Target, the RsbT antagonist protein RsbS from Vibrio: MSNTPADMIKVVVHDMSRCLIVPIQEELSVDDAKRVQEVLLDKLGARHVKGVVIDFSGVDIVDSSLWNVFIKLVNMVKVMGSRAAITGLSPGIIASMIDSNMDIGGLTTKRNMEEALEYLRSH

Starting design, a 65-residue minibinder: SLDIRIDALEGLAEYLIKGPDPAALIKKVRPYVERELKKLNPKGRKRLKKAFDKILRIVRKKMNQ

Backbone model:
């Protein structure tokens, strides 16, 4: 009774052959991002996870507060011994993030899901 | 960057309290901490070790419950 269909729809983590895929929706709040974090860490703690892909392809704008939550999440994934890649950031979004002094350094970014999964497979 | 990594470690402590197997989680985390300690200057090593020791205290307390 604690979970509603709307909450389940907003927080999605796909489990594909020891890789977790987290598609980001444009309307995701900071609270929603923290729930994604909880779900993801529970899955990482429960079994061996080869890697995590965070997919921003559905997002046109990334503000700094939302981005900071995902930076922390990426670092938690790495601390847990899994690899992480970010994909789906358009060149325009990347340029805007750099112009806004958002921290992109130290992150593995890939152009699309195929390249992100190849990165996780090759290591 | 070290601040973010320490914040990540401290955030994970909450999951250690909730989890069924804190020792297994420490086993996943320890190799990361050991690698990062080798890369840091003495001030950074002290900070990271302090954060990890805090996590170890949380695990020990949970295992005693």
């Amino acid at each position: 009774m604690s979970n509603t269909p709307a909450d389940m729809i907003k927080v999605v983590v796909h489990d594909m052959s020891r890789c977790l895929i987290v598609p980001i929706q444009e309307e995701l709040s900071v609270d929603d991002a923290k729930r994604v974090q909880e779900v993801l860490l529970d899955k990482l703690g429960a079994r061996h996870v080869k890697g995590v892909v965070i997919d921003f392809s559905g997002v046109d704008i990334v503000d700094s507060s939302l981005w900071n939550v995902f930076i922390k999440l990426v670092n938690m994934v790495k601390v847990m011994g899994s690899r992480a890649a970010i994909t789906g950031l358009s060149p325009g979004i990347i340029a805007s993030m750099i112009d806004s002094n958002m921290d992109i350094g130290g992150l593995t970014t890939k152009r699309n899901m195929e390249e992100a999964l190849e990165y996780l497979r090759s290591h | 960057s070290l601040d973010i990594r320490i914040d990540a470690l401290e955030g994970l402590a909450e999951y250690l309290i909730k989890g069924p197997d804190p020792a297994a989680l420490i086993k996943k985390v320890r190799p990361y901490v050991e690698r990062e300690l080798k890369k840091l200057n003495p001030k950074g090593r002290k900070r990271l070790k302090k954060a990890f020791d805090k996590i170890l205290r949380i695990v020990r307390k949970k295992m005693n419950q």

The site on RsbS lay mainly along two helical stretches, Glu38 to Gly45 and Lys72 to Met80, with additions from nearby loops. It combined hydrophobic side chains (Leu41, Leu44, Met76, Val79 and Met80) with acidic ones (Glu38, Asp42 and Asp103) and basic ones (Arg47, Lys72 and Lys78). All structures and outcomes described here were predicted by computation, and none was measured in an assay.

Each variant was made from, and compared with, the working design, meaning the best obtained up to that point. Initially this was the starting design, which could not be placed on the target with confidence.

## Variant 1: Leu12Met

The Leu12Met variant showed reduced predicted binding to the target. The substitution, in the binder's first helix, replaced a branched hydrophobic side chain with a longer, more flexible one. Neither design had a reliable binding geometry, so the loss could not be traced to a contact, and Leu12 was retained.

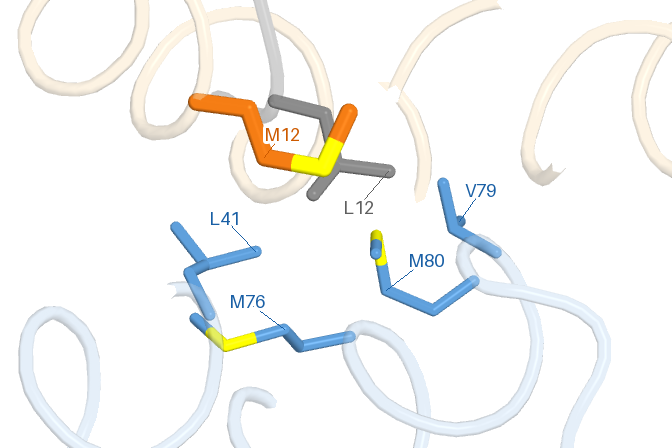
Leu12Met near target Leu41, Met76, Val79 and Met80, with the old side chain in gray, the new one in orange and the target residues in blue. These views use one predicted model apiece and draw its polar contacts as dashes; the discussion ignores those that don't recur across predictions.

## Variant 2: Tyr15Leu

With Tyr15Leu, the binder was predicted to rank below the working design. Leucine kept this first-helix position hydrophobic but gave up both the aromatic ring and its hydrogen-bonding hydroxyl. The binder's placement remained uncertain, leaving it unclear which loss mattered, and the substitution was dropped.

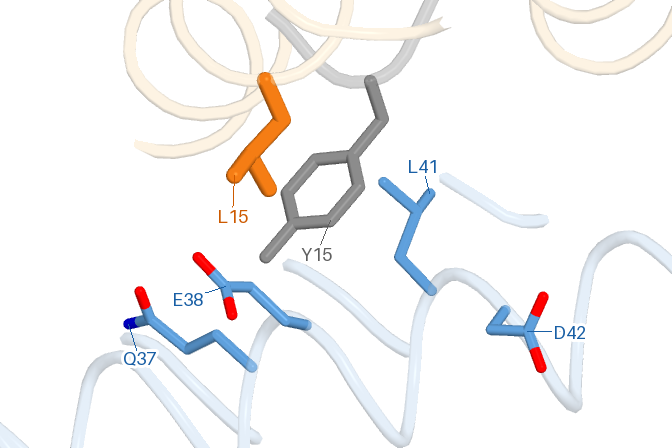
Tyr15Leu beside target Gln37, Glu38, Leu41 and Asp42.

## Variant 3: Tyr15Lys

Tyr15Lys weakened modelled binding. Lysine can in principle pair with acidic residues like those at this site, although it lacks the broad packing surface of tyrosine. No dependable complex emerged to show such a pairing, and tyrosine stayed.

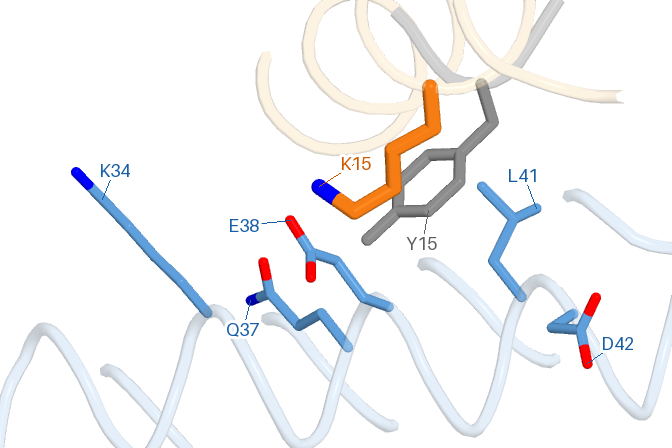
Tyr15Lys with target Lys34, Gln37, Glu38, Leu41 and Asp42.

## Variant 4: Ala8Arg and Leu25Lys

Together, the Ala8Arg and Leu25Lys substitutions reduced predicted affinity for the target. They put long, positively charged side chains in place of nonpolar ones in the first and second helices, respectively. Their effects could not be separated, the binding mode was still unresolved, and neither was carried forward.

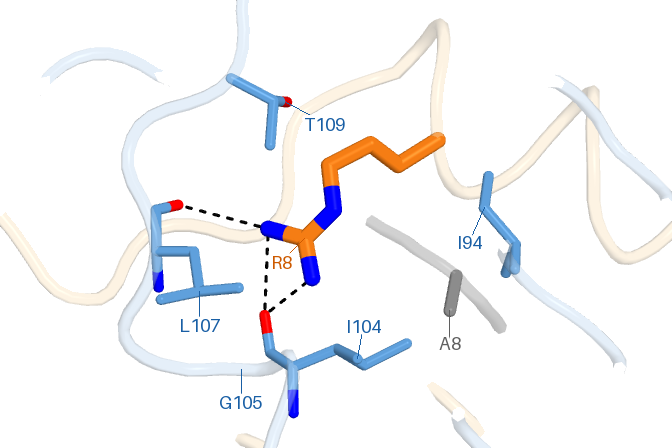
Ala8Arg near target Ile94, Ile104, Gly105, Leu107 and Thr109, with the old binder laid onto the new pose.

## Variant 5: Leu12Phe and Lys28Gln

The variant carrying Leu12Phe and Lys28Gln showed weaker computed binding. It introduced a bulky ring into the first helix and removed a positive charge from the second. Either change might have been responsible, as there were no trustworthy contacts to distinguish them, and both were discarded.

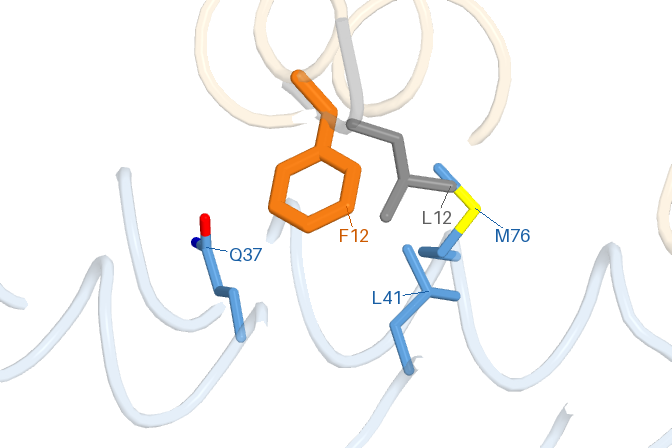
Leu12Phe near target Gln37, Leu41 and Met76, with the old binder superimposed on the new pose.

## Variant 6: Tyr15Phe and Val29Ala

With Tyr15Phe and Val29Ala, the binder ranked below the working design in the predictions. The first substitution removed a hydroxyl, and the second shortened a hydrophobic side chain in the second helix. Lost hydrogen bonding or packing was conceivable, but the complex was too poorly defined to show either, and the pair was set aside.

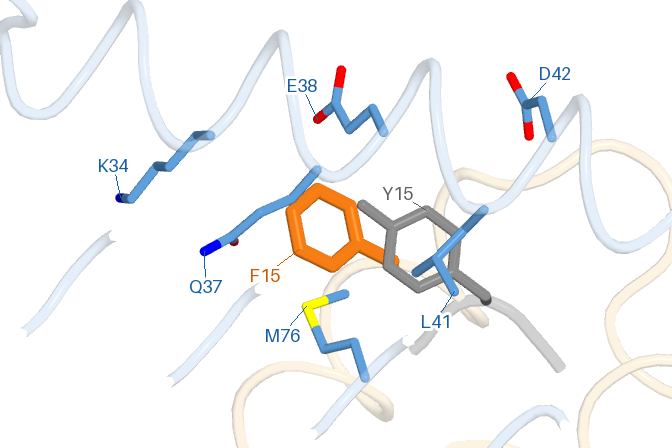
Tyr15Phe among target Lys34, Gln37, Glu38, Leu41, Asp42 and Met76.

## Variant 7: Lys28Glu

Lys28Glu was predicted to weaken binding. It reversed the charge at this second-helix position and exchanged a hydrogen-bond donor for an acceptor. No partner on the target could be assigned with confidence to either side chain, and the working design kept Lys28.

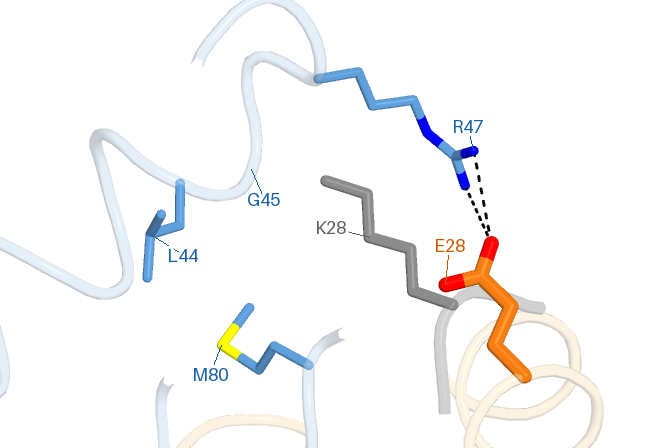
Lys28Glu beside target Leu44, Gly45, Arg47 and Met80.

## Variant 8: Ala8Leu

The Ala8Leu substitution lowered the expected affinity for the target and was not kept. Both residues are nonpolar and well suited to helices, so the added bulk was a plausible cause. Without a settled orientation for the binder, however, no clash could be established.

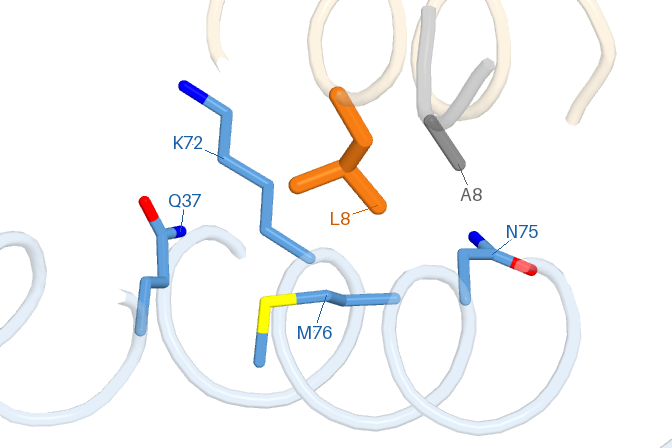
Ala8Leu with target Gln37, Lys72, Asn75 and Met76.

## Variant 9: Tyr15Glu

The Tyr15Glu variant showed reduced modelled binding, again without a well-defined interface, and was rejected. Side chains of either charge and a neutral aliphatic one had now all fared worse than tyrosine. This suggested that losing tyrosine mattered more than the charge of its replacement.

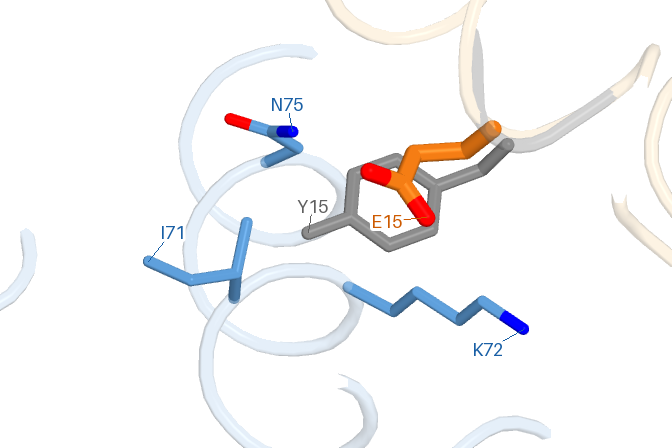
Tyr15Glu near target Ile71, Lys72 and Asn75, with the old binder overlaid on the new pose.

## Variant 10: Tyr15Phe

With Tyr15Phe alone, the binder was predicted to fall below the working design, which remained unchanged. Phenylalanine differs from tyrosine only in lacking the hydroxyl, so the ring by itself appeared insufficient. That inference rested on the chemistry, since the contacts were still uncertain.

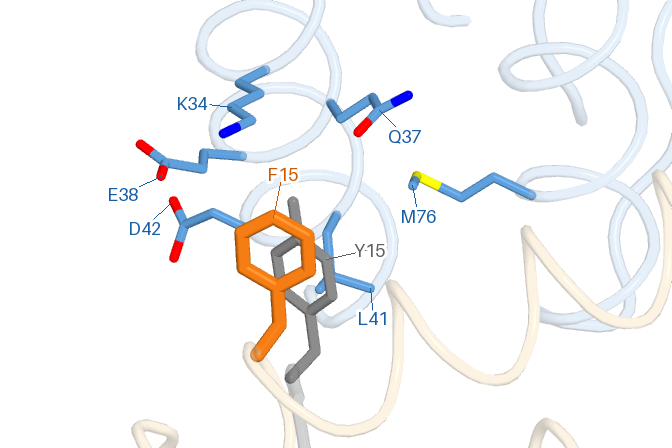
Tyr15Phe alongside target Lys34, Gln37, Glu38, Leu41, Asp42 and Met76.

## Variant 11: Ala8Gln

Ala8Gln weakened computed binding and was not adopted. Glutamine offered an amide capable of hydrogen bonding, but no reliable interface formed. Its resemblance in outcome to the nonpolar leucine pointed tentatively to size as the constraint at binder position 8.

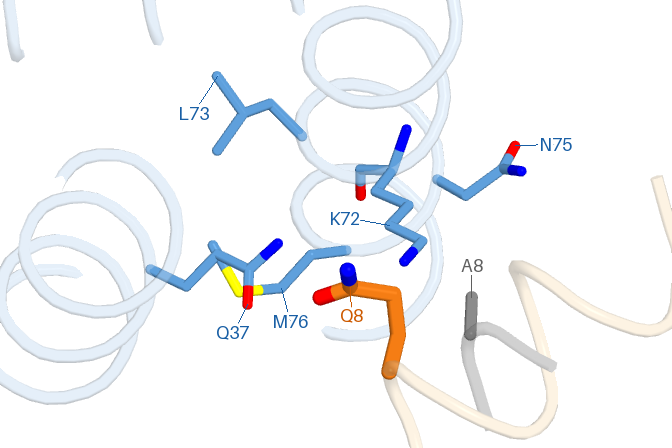
Ala8Gln with target Gln37, Lys72, Leu73, Asn75 and Met76.

## Variant 12: Ala8Tyr

The Ala8Tyr substitution reduced predicted affinity. Placing a large aromatic group here left the binding mode undetermined, so contacts offered no explanation. The result was nevertheless consistent with a preference for a small residue, and Ala8 was retained.

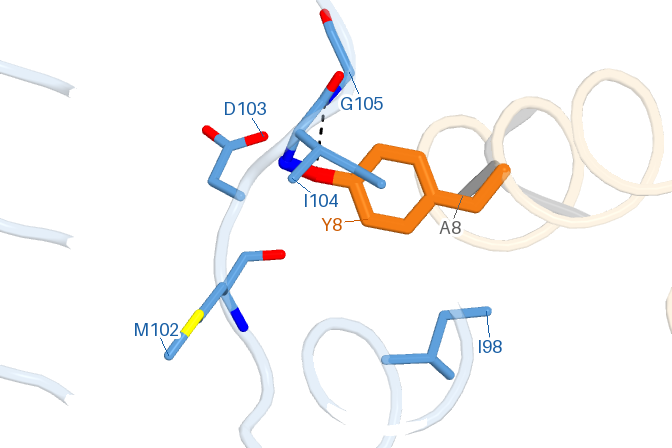
Ala8Tyr near target Ile98, Met102, Asp103, Ile104 and Gly105, with the old binder laid onto the new pose.

## Variant 13: Ile4Lys and Gly19Arg

The variant carrying Ile4Lys and Gly19Arg showed greatly improved predicted binding to the target. Whereas its parent had no dependable placement, this binder adopted a defined one. Lys4, early in the first helix, formed a salt bridge with Asp103 in a target loop, and Arg19, in the loop following the binder's first helix, formed another with target Asp42.

Neither isoleucine nor glycine can make such an interaction, and complementary charges at opposite ends of the helix plausibly fixed its position across the site. Because the substitutions were made together, the gain could not be credited to either alone. Both entered the working design.

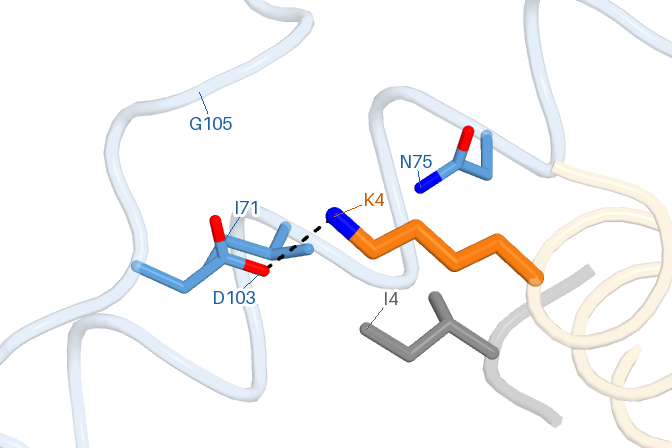
Ile4Lys with target Ile71, Asn75, Asp103 and Gly105.

## Variant 14: Ile55Phe

With Ile55Phe, the binder was predicted to rank below the new working design. This third-helix position made no persistent contact with the target before or after the change. Elsewhere, binder Val29 came to rest against target Val79, while binder Ala8 lost its packing on that residue. The larger ring may have acted indirectly by disturbing the binder's own helical packing, although the contacts did not establish this. Ile55 was retained.

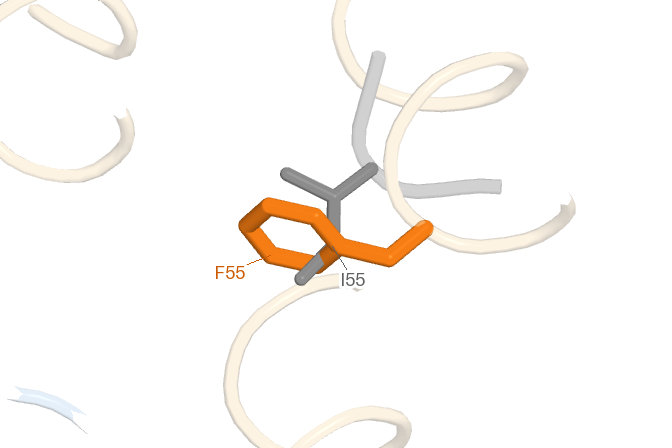
Ile55Phe, with no target residue close enough to be drawn.

## Variant 15: Arg5Thr

Arg5Thr improved modelled binding and was carried forward. In the first helix, Arg5 had only grazed target Asn75 and Val79, and Thr5 kept just a marginal contact with Val79. Packing against Val79 again passed from binder Ala8 to Val29, but that exchange had also accompanied the unfavorable Ile55Phe and so could not alone explain the gain. Possibly a long, charged side chain with no salt bridge to the target suited this hydrophobic edge less well than a compact, neutral one.

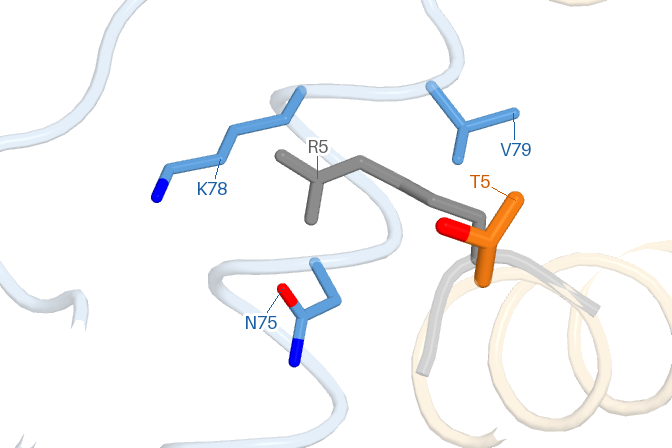
Arg5Thr beside target Asn75, Lys78 and Val79.

## Variant 16: Leu25Val

The Leu25Val substitution enhanced predicted affinity for the target and was kept. Both leucine and valine at this second-helix position lay against target Met80, so the gain involved no new partner. The shorter valine may have preserved the hydrophobic contact while fitting more comfortably beside the methionine, but the contacts themselves did not reveal the cause.

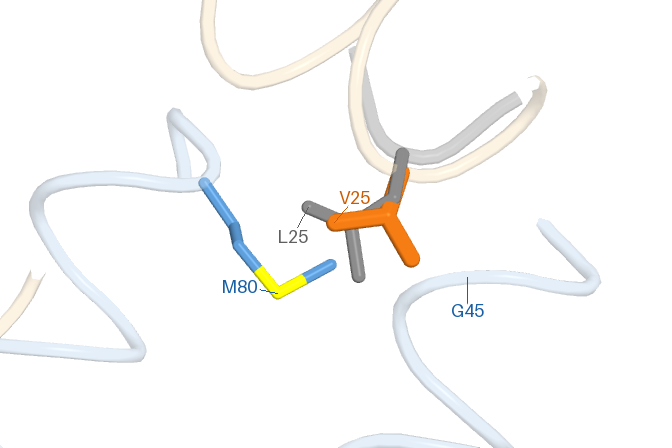
Leu25Val near target Gly45 and Met80.

## The final design and the preferences of the site

The best design overall carried Ile4Lys, Arg5Thr, Gly19Arg and Leu25Val. It ranked far above the starting design, and its interface was predicted with confidence.

Final design: SLDKTIDALEGLAEYLIKRPDPAAVIKKVRPYVERELKKLNPKGRKRLKKAFDKILRIVRKKMNQ

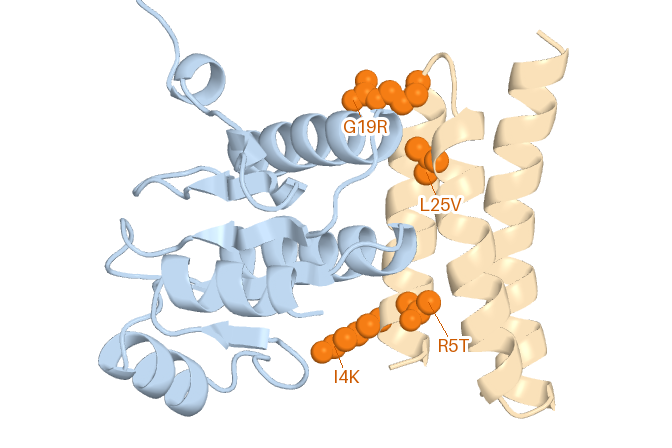
The whole final complex, with the target in pale blue, the binder in pale orange and the side chains that differ from the start as orange spheres.

The predictions favored a hydrophobic center built from the binder's first two helices. From the first, Leu12 nestled among target Leu41, Met76, Val79 and Met80, Leu9 met Val79, and the small Ala8 sat against Asn75 and Met76. From the second, Val25 covered target Met80, Val29 spanned Val79 and Met80, and Tyr32 lay against Lys78 and Val79.

Around this center, the favored residues complemented the target's polar groups. Binder Lys4 paired with target Asp103, Asp7 with Lys72, Lys18 with Glu38, and Arg19 with both Glu38 and Asp42. Binder Tyr15 packed along target Glu38, Leu41 and Asp42, hydrogen bonding to the Asp42 side chain and the backbone of Leu41 and Asp42. Binder Lys28 lay across target Leu44, Gly45 and Met80 and hydrogen bonded to the backbone of Leu44 and Arg47.

The predictions disfavored enlarging Ala8, replacing Tyr15, exchanging Leu12 for methionine and reversing the charge of Lys28, although these were all tested before the binder had a defined placement. Phenylalanine at position 55, away from the interface, was also disfavored. What they favored for RsbS was a binder with positive side chains at positions 4 and 19 in combination, a compact neutral residue at 5, alanine at 8, leucine at 12 and valine at 25, with tyrosine at 15 and lysine at 28 providing both packing and hydrogen bonds.